The target is a Bacteroides type II toxin-antitoxin system toxin of the RelE/ParE family: MARLKIVWTETATIVLRRILTFYRVRNGNSKYSRSIYTMINDVLKLVAKYPYIYKATSVPNIRVFHCDYFKVYYRVLEEYILVEAIFDTRQDPDKAPF

The starting binder is an antibody Fv: VH: EVQLVQSGAEVKKPGSSVKVSCKASGGSFSDSLLSWVRQAPGQGLEWMGAIAPDQGIINYAQKFQGRVTITADESTSTAYMELSSLRSEDTAVYYCARFHYYSSGLAYWGQGTLVTVSS VL: NFMLTQPHSVSESPGKTVTISCTRSSGSIYDYYVQWYQQRPGSAPTTVIYEDNKRPSGVPDRFSGSIDSSSNSASLTISGLKTEDEADYYCQSDSNSFLGEVFGGGTKLTVL

A model of the two together, with the target as the first chain:
Amino acid sequence: MARLKIVWTETATIVLRRILTFYRVRNGNSKYSRSIYTMINDVLKLVAKYPYIYKATSVPNIRVFHCDYFKVYYRVLEEYILVEAIFDTRQDPDKAPF
Amino acid sequence: EVQLVQSGAEVKKPGSSVKVSCKASGGSFSDSLLSWVRQAPGQGLEWMGAIAPDQGIINYAQKFQGRVTITADESTSTAYMELSSLRSEDTAVYYCARFHYYSSGLAYWGQGTLVTVSS
Amino acid sequence: NFMLTQPHSVSESPGKTVTISCTRSSGSIYDYYVQWYQQRPGSAPTTVIYEDNKRPSGVPDRFSGSIDSSSNSASLTISGLKTEDEADYYCQSDSNSFLGEVFGGGTKLTVL
Repeated sequence: MARLKIVWTETATIVLRRILTFYRVRNGNSKYSRSIYTMINDVLKLVAKYPYIYKATSVPNIRVFHCDYFKVYYRVLEEYILVEAIFDTRQDPDKAPF
Repeated sequence: EVQLVQSGAEVKKPGSSVKVSCKASGGSFSDSLLSWVRQAPGQGLEWMGAIAPDQGIINYAQKFQGRVTITADESTSTAYMELSSLRSEDTAVYYCARFHYYSSGLAYWGQGTLVTVSS
Repeated sequence: NFMLTQPHSVSESPGKTVTISCTRSSGSIYDYYVQWYQQRPGSAPTTVIYEDNKRPSGVPDRFSGSIDSSSNSASLTISGLKTEDEADYYCQSDSNSFLGEVFGGGTKLTVL
């Protein structure tokens, strides 16, 4: 089965960079930021081949996976996976995008 | 349909290693998630690790990190789990389980492999 | 980093209905698929429910699964109990790590 391409929205890209920068500054090293970046990308590799492996949200064609404290929301499209949002689950759940 | 056939029972001494095989038939081996789960006598199911062979992705339970090695050989449709530095508490039935790639939760289980570690 | 808690045992008479609970200790159970496995003595587990409430081919419709977000739990319900339903039942859900799986402690179902 062919792999779908992974595409990131501008919003999701900005949020990811903010998360990675926050932990790099807070921790004084890149260990956790590299770990979470690697985990997110490894899961996206799995999603590219198996788009429906993770649970659907209430919004059609939007699915979600977890990496540590973060929800990563993606949309399954005909030719690609669109990473829509990243949400820190320690924040107010009412602010979750989906 | 998917079938998983595991290697036979083994008796091992403490400090040694065991390598259990799991041969798959039916469906595509490369398109599957394969997990290793063990069950000590009278106890519940315990996840050890998993592999997605076509992704080259492996993850181990923290409890087994450093002692377990999971591999796959796509040419023979066979996965392997090797557990080193065996202790008596590693006596268990070891299962492989395979997920269908369109349904993340549906598993097909091997028959199990009893590994006895004599103390 | 979470647990799935099941009652140790349940019992009920043939023809009646039993419900086995599975409570997730952290993270919303609604965010993860839940599976249920049946294991008879001396046998490998078999799937009776996947993706919360779906049955594999060959599993009778008297087996059903559900999710309750308010109690953060999943349930396996078996109606019209038969003596062959006597087995151990395990729930399972994804961990917060990729490819990771967590099993409940198991529930022994006795059919009188």

H: and L: mark the antibody's heavy and light chains, and unprefixed residues are the target's. Numbering runs sequentially along each chain, following no antibody scheme. The site takes in a helical stretch from Met39 to Leu46, a loop from Lys49 to Ala56, the strand region around His66, and Met1 and Arg3 at the N-terminus. Every structure and binding outcome here is computed rather than measured.

We begin in CDR-H2, where H:Gln55 hydrogen-bonds to Arg3, and swap H:glutamine 55 to isoleucine. Can you tell me whether this mutant is predicted to bind more or less avidly than the start?

More avidly, and it becomes the running best. The isoleucine lies against Arg3 and Leu46, which suggests that nonpolar contact beside the helix is worth more than the hydrogen bond it replaces.

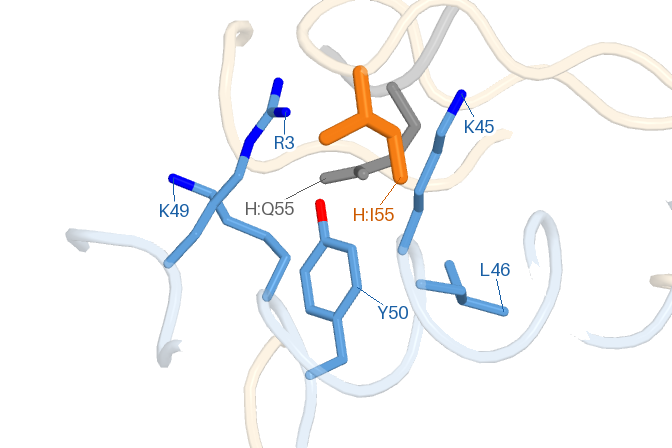
H:glutamine 55 to isoleucine, with the old side chain gray, the new one orange, and target residues Arg3, Lys45, Leu46, Lys49 and Tyr50 blue. Here and below, any dashes link polar atoms that lie close in one sampled model; some don't hold up in repeat predictions, and the text doesn't count them.

Now shorten the side chain that meets Arg3 and Leu46. Is H:isoleucine 55 to valine bad news for predicted binding?

No, neither good nor bad, so isoleucine stays. Valine touches Lys49 instead. Elsewhere H:Tyr101 picks up Leu46 and Ile53, while H:Asp31 loses its salt bridge to Lys49, so gains and losses may roughly cancel.

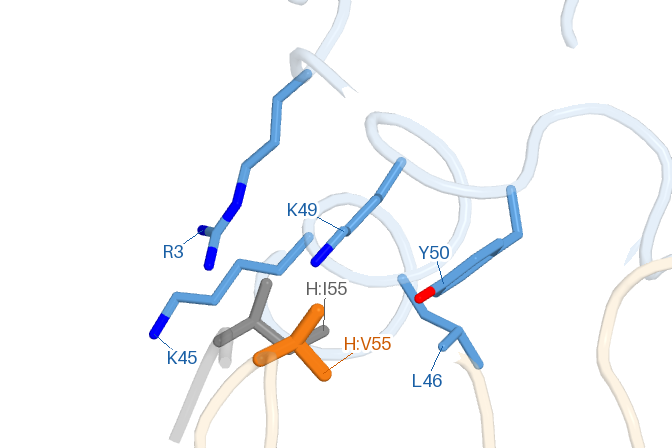
H:isoleucine 55 to valine, among Arg3, Lys45, Leu46, Lys49 and Tyr50.

Suppose Arg3 and Leu46 meet a much larger side chain. What does H:isoleucine 55 to tryptophan do to the modelled affinity?

It lowers it, and we keep isoleucine. Tryptophan contacts Arg3 and Lys45 but leaves Leu46, and neighbouring H:Asp54 loses a backbone hydrogen bond to Arg3. The likely lesson is that shape matters alongside hydrophobicity, with a compact side chain fitting better than a broad ring.

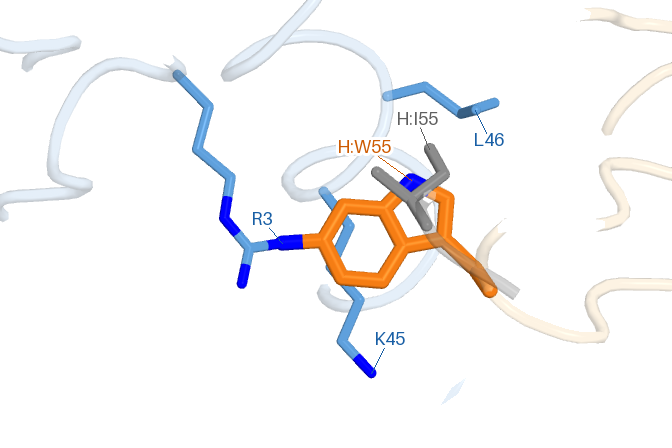
H:isoleucine 55 to tryptophan, beside Arg3, Lys45 and Leu46.

In CDR-H3, we pair H:tyrosine 101 to threonine with H:serine 103 to arginine. The tyrosine touches Met1 and Tyr50 and hydrogen-bonds to the Lys49 backbone, while the serine has no steady partner on the target. Which word fits the predicted binding, stronger or weaker?

Stronger, and both swaps join the running best. H:Thr101 retains only Met1, and H:Arg103 makes no lasting target contact. In CDR-H1, however, H:Ser30 and H:Ser32 gain backbone hydrogen bonds to Lys49 and Tyr50 respectively. That loop may now sit better, but we cannot credit either swap alone.

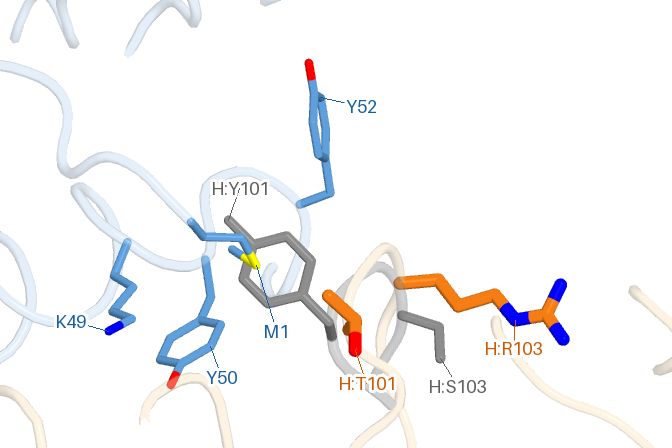
H:tyrosine 101 to threonine and H:serine 103 to arginine, with Met1, Lys49, Tyr50 and Tyr52.

In CDR-L3, L:Phe98 rests on Asp42 and Val43 of the helix. With L:phenylalanine 98 to proline, would you classify computed binding as increased, decreased or unchanged?

Increased, and greatly, so we carry proline forward. It keeps those partners and adds Met39. Meanwhile L:Tyr32 gains a hydrogen bond to His66 and L:Tyr33 to Arg63, though H:Ser32 gives up its bond to Tyr50. Proline is compact and restricts the backbone, so it may shape the loop in a way that seats the light chain more snugly.

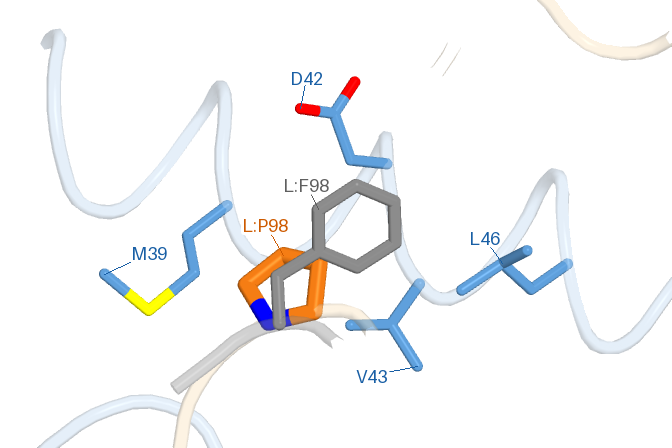
L:phenylalanine 98 to proline, next to Met39, Asp42, Val43 and Leu46.

Next door, L:Ser97 only grazes Met39 and His66. May I ask whether you expect L:serine 97 to methionine to bind more or less avidly than the running best?

About equally avidly, by prediction, and serine stays. Methionine makes the same glancing contacts, so its extra length apparently finds little to hold.

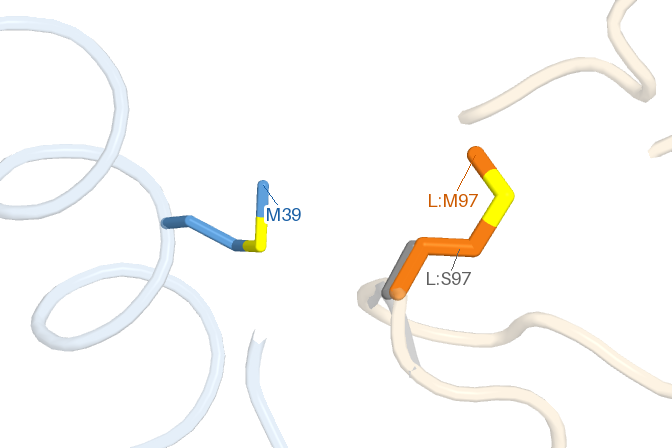
L:serine 97 to methionine, near Met39.

Back in CDR-H3, H:Tyr102 leans on Met1. Would H:tyrosine 102 to arginine be bad news for modelled binding?

Neither bad nor good, and the running best stands. Arginine leaves Met1 and merely brushes Tyr52, which suggests that the ring's contact with Met1 contributes little.

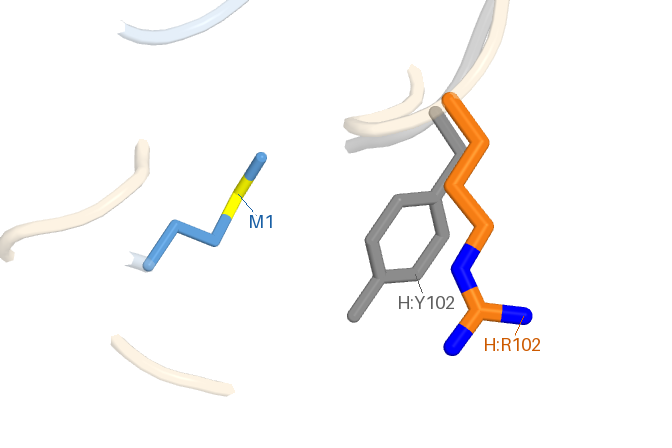
H:tyrosine 102 to arginine, shown with Met1.

In CDR-H1, H:Leu33 sits against Tyr50. What does H:leucine 33 to isoleucine do to predicted affinity?

Nothing meaningful, so we retain leucine. Isoleucine reaches Tyr50 too, and the target's ring seems to accept either branching pattern in a nonpolar side chain of this size.

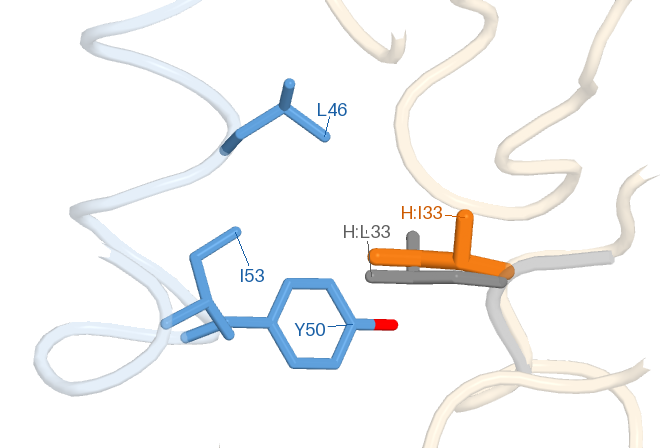
H:leucine 33 to isoleucine, with Leu46, Tyr50 and Ile53.

In CDR-L1, L:Tyr30 makes a backbone hydrogen bond to Lys55. For L:tyrosine 30 to glutamine, which word do you pick for the expected binding, stronger or weaker?

Neither, as it is about equal, and tyrosine remains. The bond survives, as a backbone interaction often can when the side chain changes. Contacts added nearby, including a hydrogen bond from L:Tyr33 to the Ala56 backbone, bring no clear benefit.

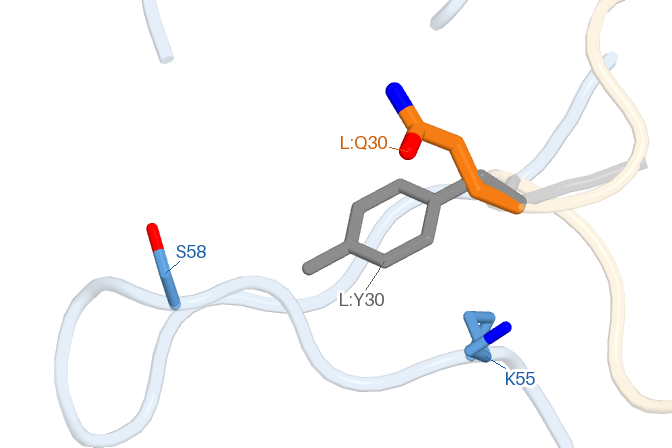
L:tyrosine 30 to glutamine, alongside Lys55 and Ser58.

Now combine H:histidine 100 to asparagine with L:proline 98 to phenylalanine. The histidine has no consistent target contact, while the proline meets Met39, Asp42 and Val43. Is predicted binding increased, decreased or unchanged?

Decreased, and greatly, so neither swap is kept. H:Asn100 also lacks a steady partner, L:Phe98 trades Met39 for Leu46, and the salt bridge from H:Asp54 to Arg3 disappears. Losing proline is the likely cause, given how much it helps as a single swap, though the asparagine could contribute.

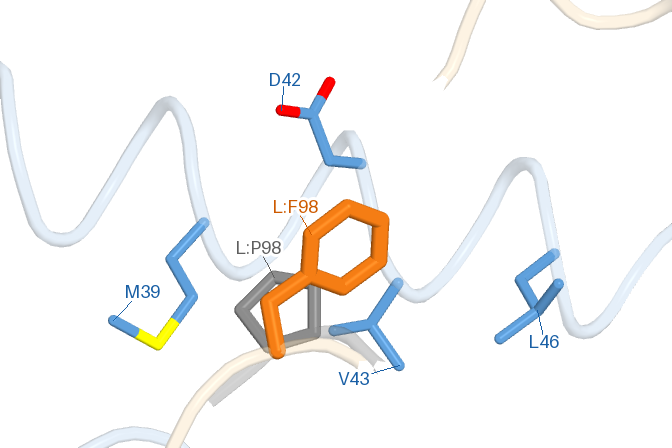
H:histidine 100 to asparagine and L:proline 98 to phenylalanine, with Met39, Asp42, Val43 and Leu46.

L:Asp31, in CDR-L1, touches His66 and forms a salt bridge with Lys71. Can you tell me whether L:aspartate 31 to tyrosine is modelled to bind more or less avidly than the running best?

Less avidly, so aspartate stays. Tyrosine spreads over Val64, His66 and Lys71 and hydrogen-bonds to that lysine, but the charge pairing is gone, and H:Asp31 loses hold of Met1. Broader contact apparently fails to repay those losses.

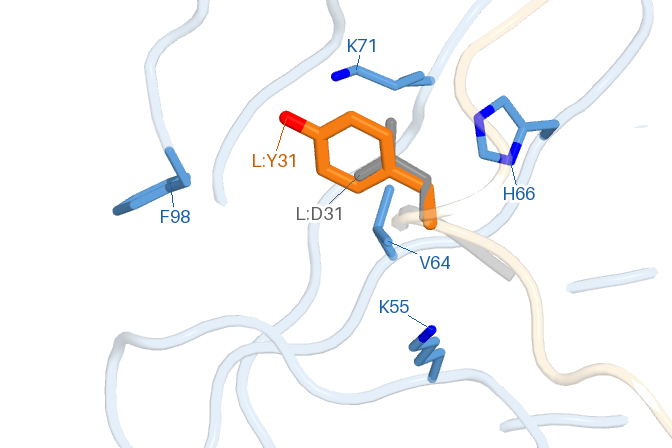
L:aspartate 31 to tyrosine, with the target's Lys55, Val64, His66, Lys71 and Phe98.

In the same loop, L:Tyr33 lies against Tyr54 and Lys55 and hydrogen-bonds to Arg63. If you don't mind my asking, is L:tyrosine 33 to glutamate bad news for computed binding?

Yes, very bad news, and we keep tyrosine. Glutamate touches only Lys55, and H:Ser104 loses its hydrogen bond to the Ile53 backbone. A negative charge might look attractive near Lys55 and Arg63, yet it forms no salt bridge. This spot probably needs the ring's surface and the hydroxyl's reach.

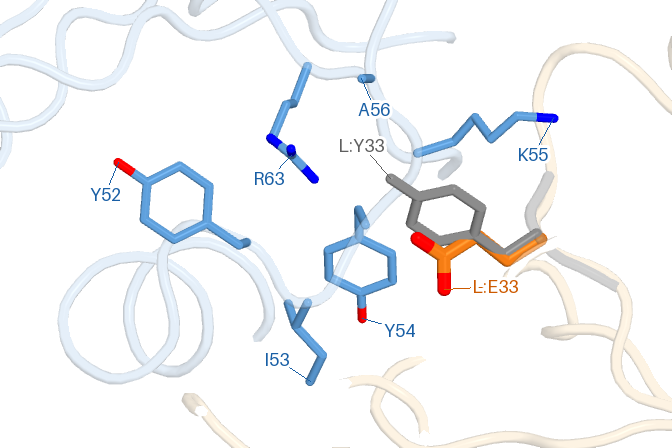
L:tyrosine 33 to glutamate, with Arg63 and the target loop from Tyr52 to Ala56.

Consider H:isoleucine 55 to tyrosine together with L:tyrosine 32 to arginine. In the running best, H:Ile55 contacts Lys45, Leu46, Lys49 and Tyr50. L:Tyr32, in CDR-L1, rests on His66, hydrogen-bonds to it, and makes a backbone hydrogen bond to Lys55. What does the pair do to predicted affinity?

It lowers it, and both swaps are dropped. H:Tyr55 keeps its partners and adds Arg3, while L:Arg32 still touches His66 but lacks the hydrogen bonds. Either the added bulk in CDR-H2 or those missing bonds could be responsible, and this mutant cannot separate them.

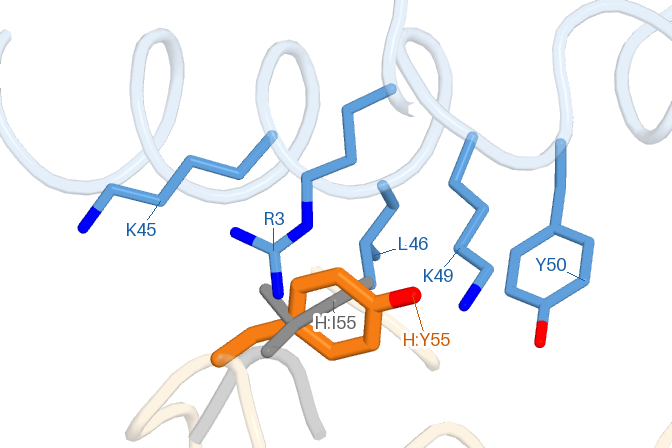
H:isoleucine 55 to tyrosine, among Arg3, Lys45, Leu46, Lys49 and Tyr50.

H:Ser30, in CDR-H1, has a backbone hydrogen bond to Lys49. After H:serine 30 to threonine, is modelled binding stronger or weaker?

Neither, and with the two about equal we stay with serine. Threonine makes the same bond, and its extra methyl group seems to have no role at the interface.

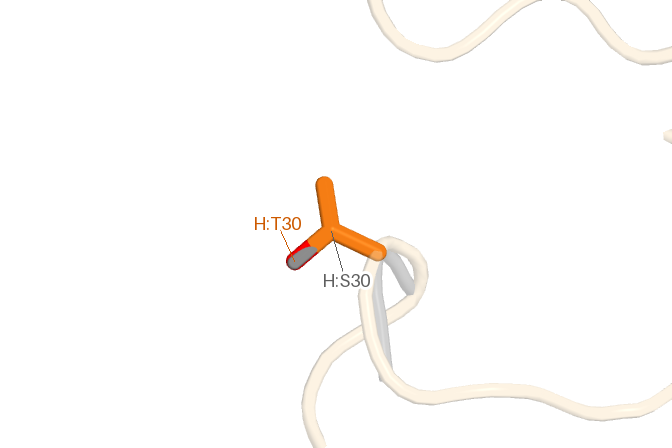
H:serine 30 to threonine, with no target residue near enough to be drawn.

In CDR-L3, L:Asn96 contacts His66 and Asp68, and its backbone hydrogen-bonds to that of Asp68. Does L:asparagine 96 to histidine leave predicted binding increased, decreased or unchanged?

Decreased, so asparagine stays. Histidine preserves those contacts, which therefore do not explain the result. Farther off, L:Tyr33 loses its bond to Arg63 and L:Pro98 leaves Asp42, hinting that the larger residue shifts how the light chain sits.

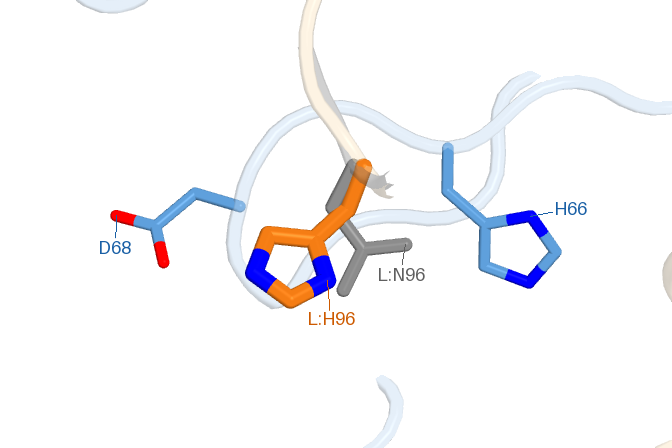
L:asparagine 96 to histidine, beside His66 and Asp68.

The overall best carries H:glutamine 55 to isoleucine, H:tyrosine 101 to threonine, H:serine 103 to arginine and L:phenylalanine 98 to proline. It is predicted to bind far better than the start, and its interface is modelled with confidence.

Its sequence is: VH: EVQLVQSGAEVKKPGSSVKVSCKASGGSFSDSLLSWVRQAPGQGLEWMGAIAPDIGIINYAQKFQGRVTITADESTSTAYMELSSLRSEDTAVYYCARFHTYRSGLAYWGQGTLVTVSS VL: NFMLTQPHSVSESPGKTVTISCTRSSGSIYDYYVQWYQQRPGSAPTTVIYEDNKRPSGVPDRFSGSIDSSSNSASLTISGLKTEDEADYYCQSDSNSPLGEVFGGGTKLTVL

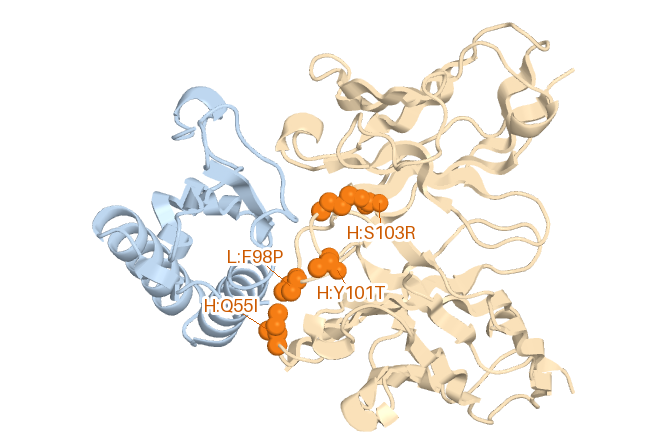
The whole final complex, with the target pale blue, the binder pale orange, and side chains that differ from the start as orange spheres.

So what does this target want from a binder? Along its helix, the predictions favor compact nonpolar side chains: above all proline at L:98, facing Met39, Asp42 and Val43, and isoleucine or valine at H:55, with H:Ile57 and L:Leu99 also covering Leu46. Against Tyr50, leucine and isoleucine serve about equally at H:33. H:Thr101 and H:Arg103 are favored as a pair, their separate roles unknown.

Across the target's loop and strands, the predictions favor tyrosine at L:33 for Tyr54, Lys55 and Arg63, aspartate at L:31 for Lys71, and asparagine at L:96 beside Asp68. L:Tyr32 at His66 looks worth keeping, although it is only changed as part of a pair. H:Asp31, H:Asp54 and L:Asp52 supply modelled salt bridges to the basic residues Arg3, Lys49 and Lys55, but no swap tests them.

The predictions argue against tryptophan at H:55, phenylalanine at L:98, histidine at L:96, tyrosine at L:31 and glutamate at L:33. They show little to gain from the swaps tried at H:30, H:102, L:30 and L:97, where contact is peripheral or runs through the backbone. Overall, they favor side chains that fit closely while leaving the surrounding hydrogen bonds and salt bridges in place.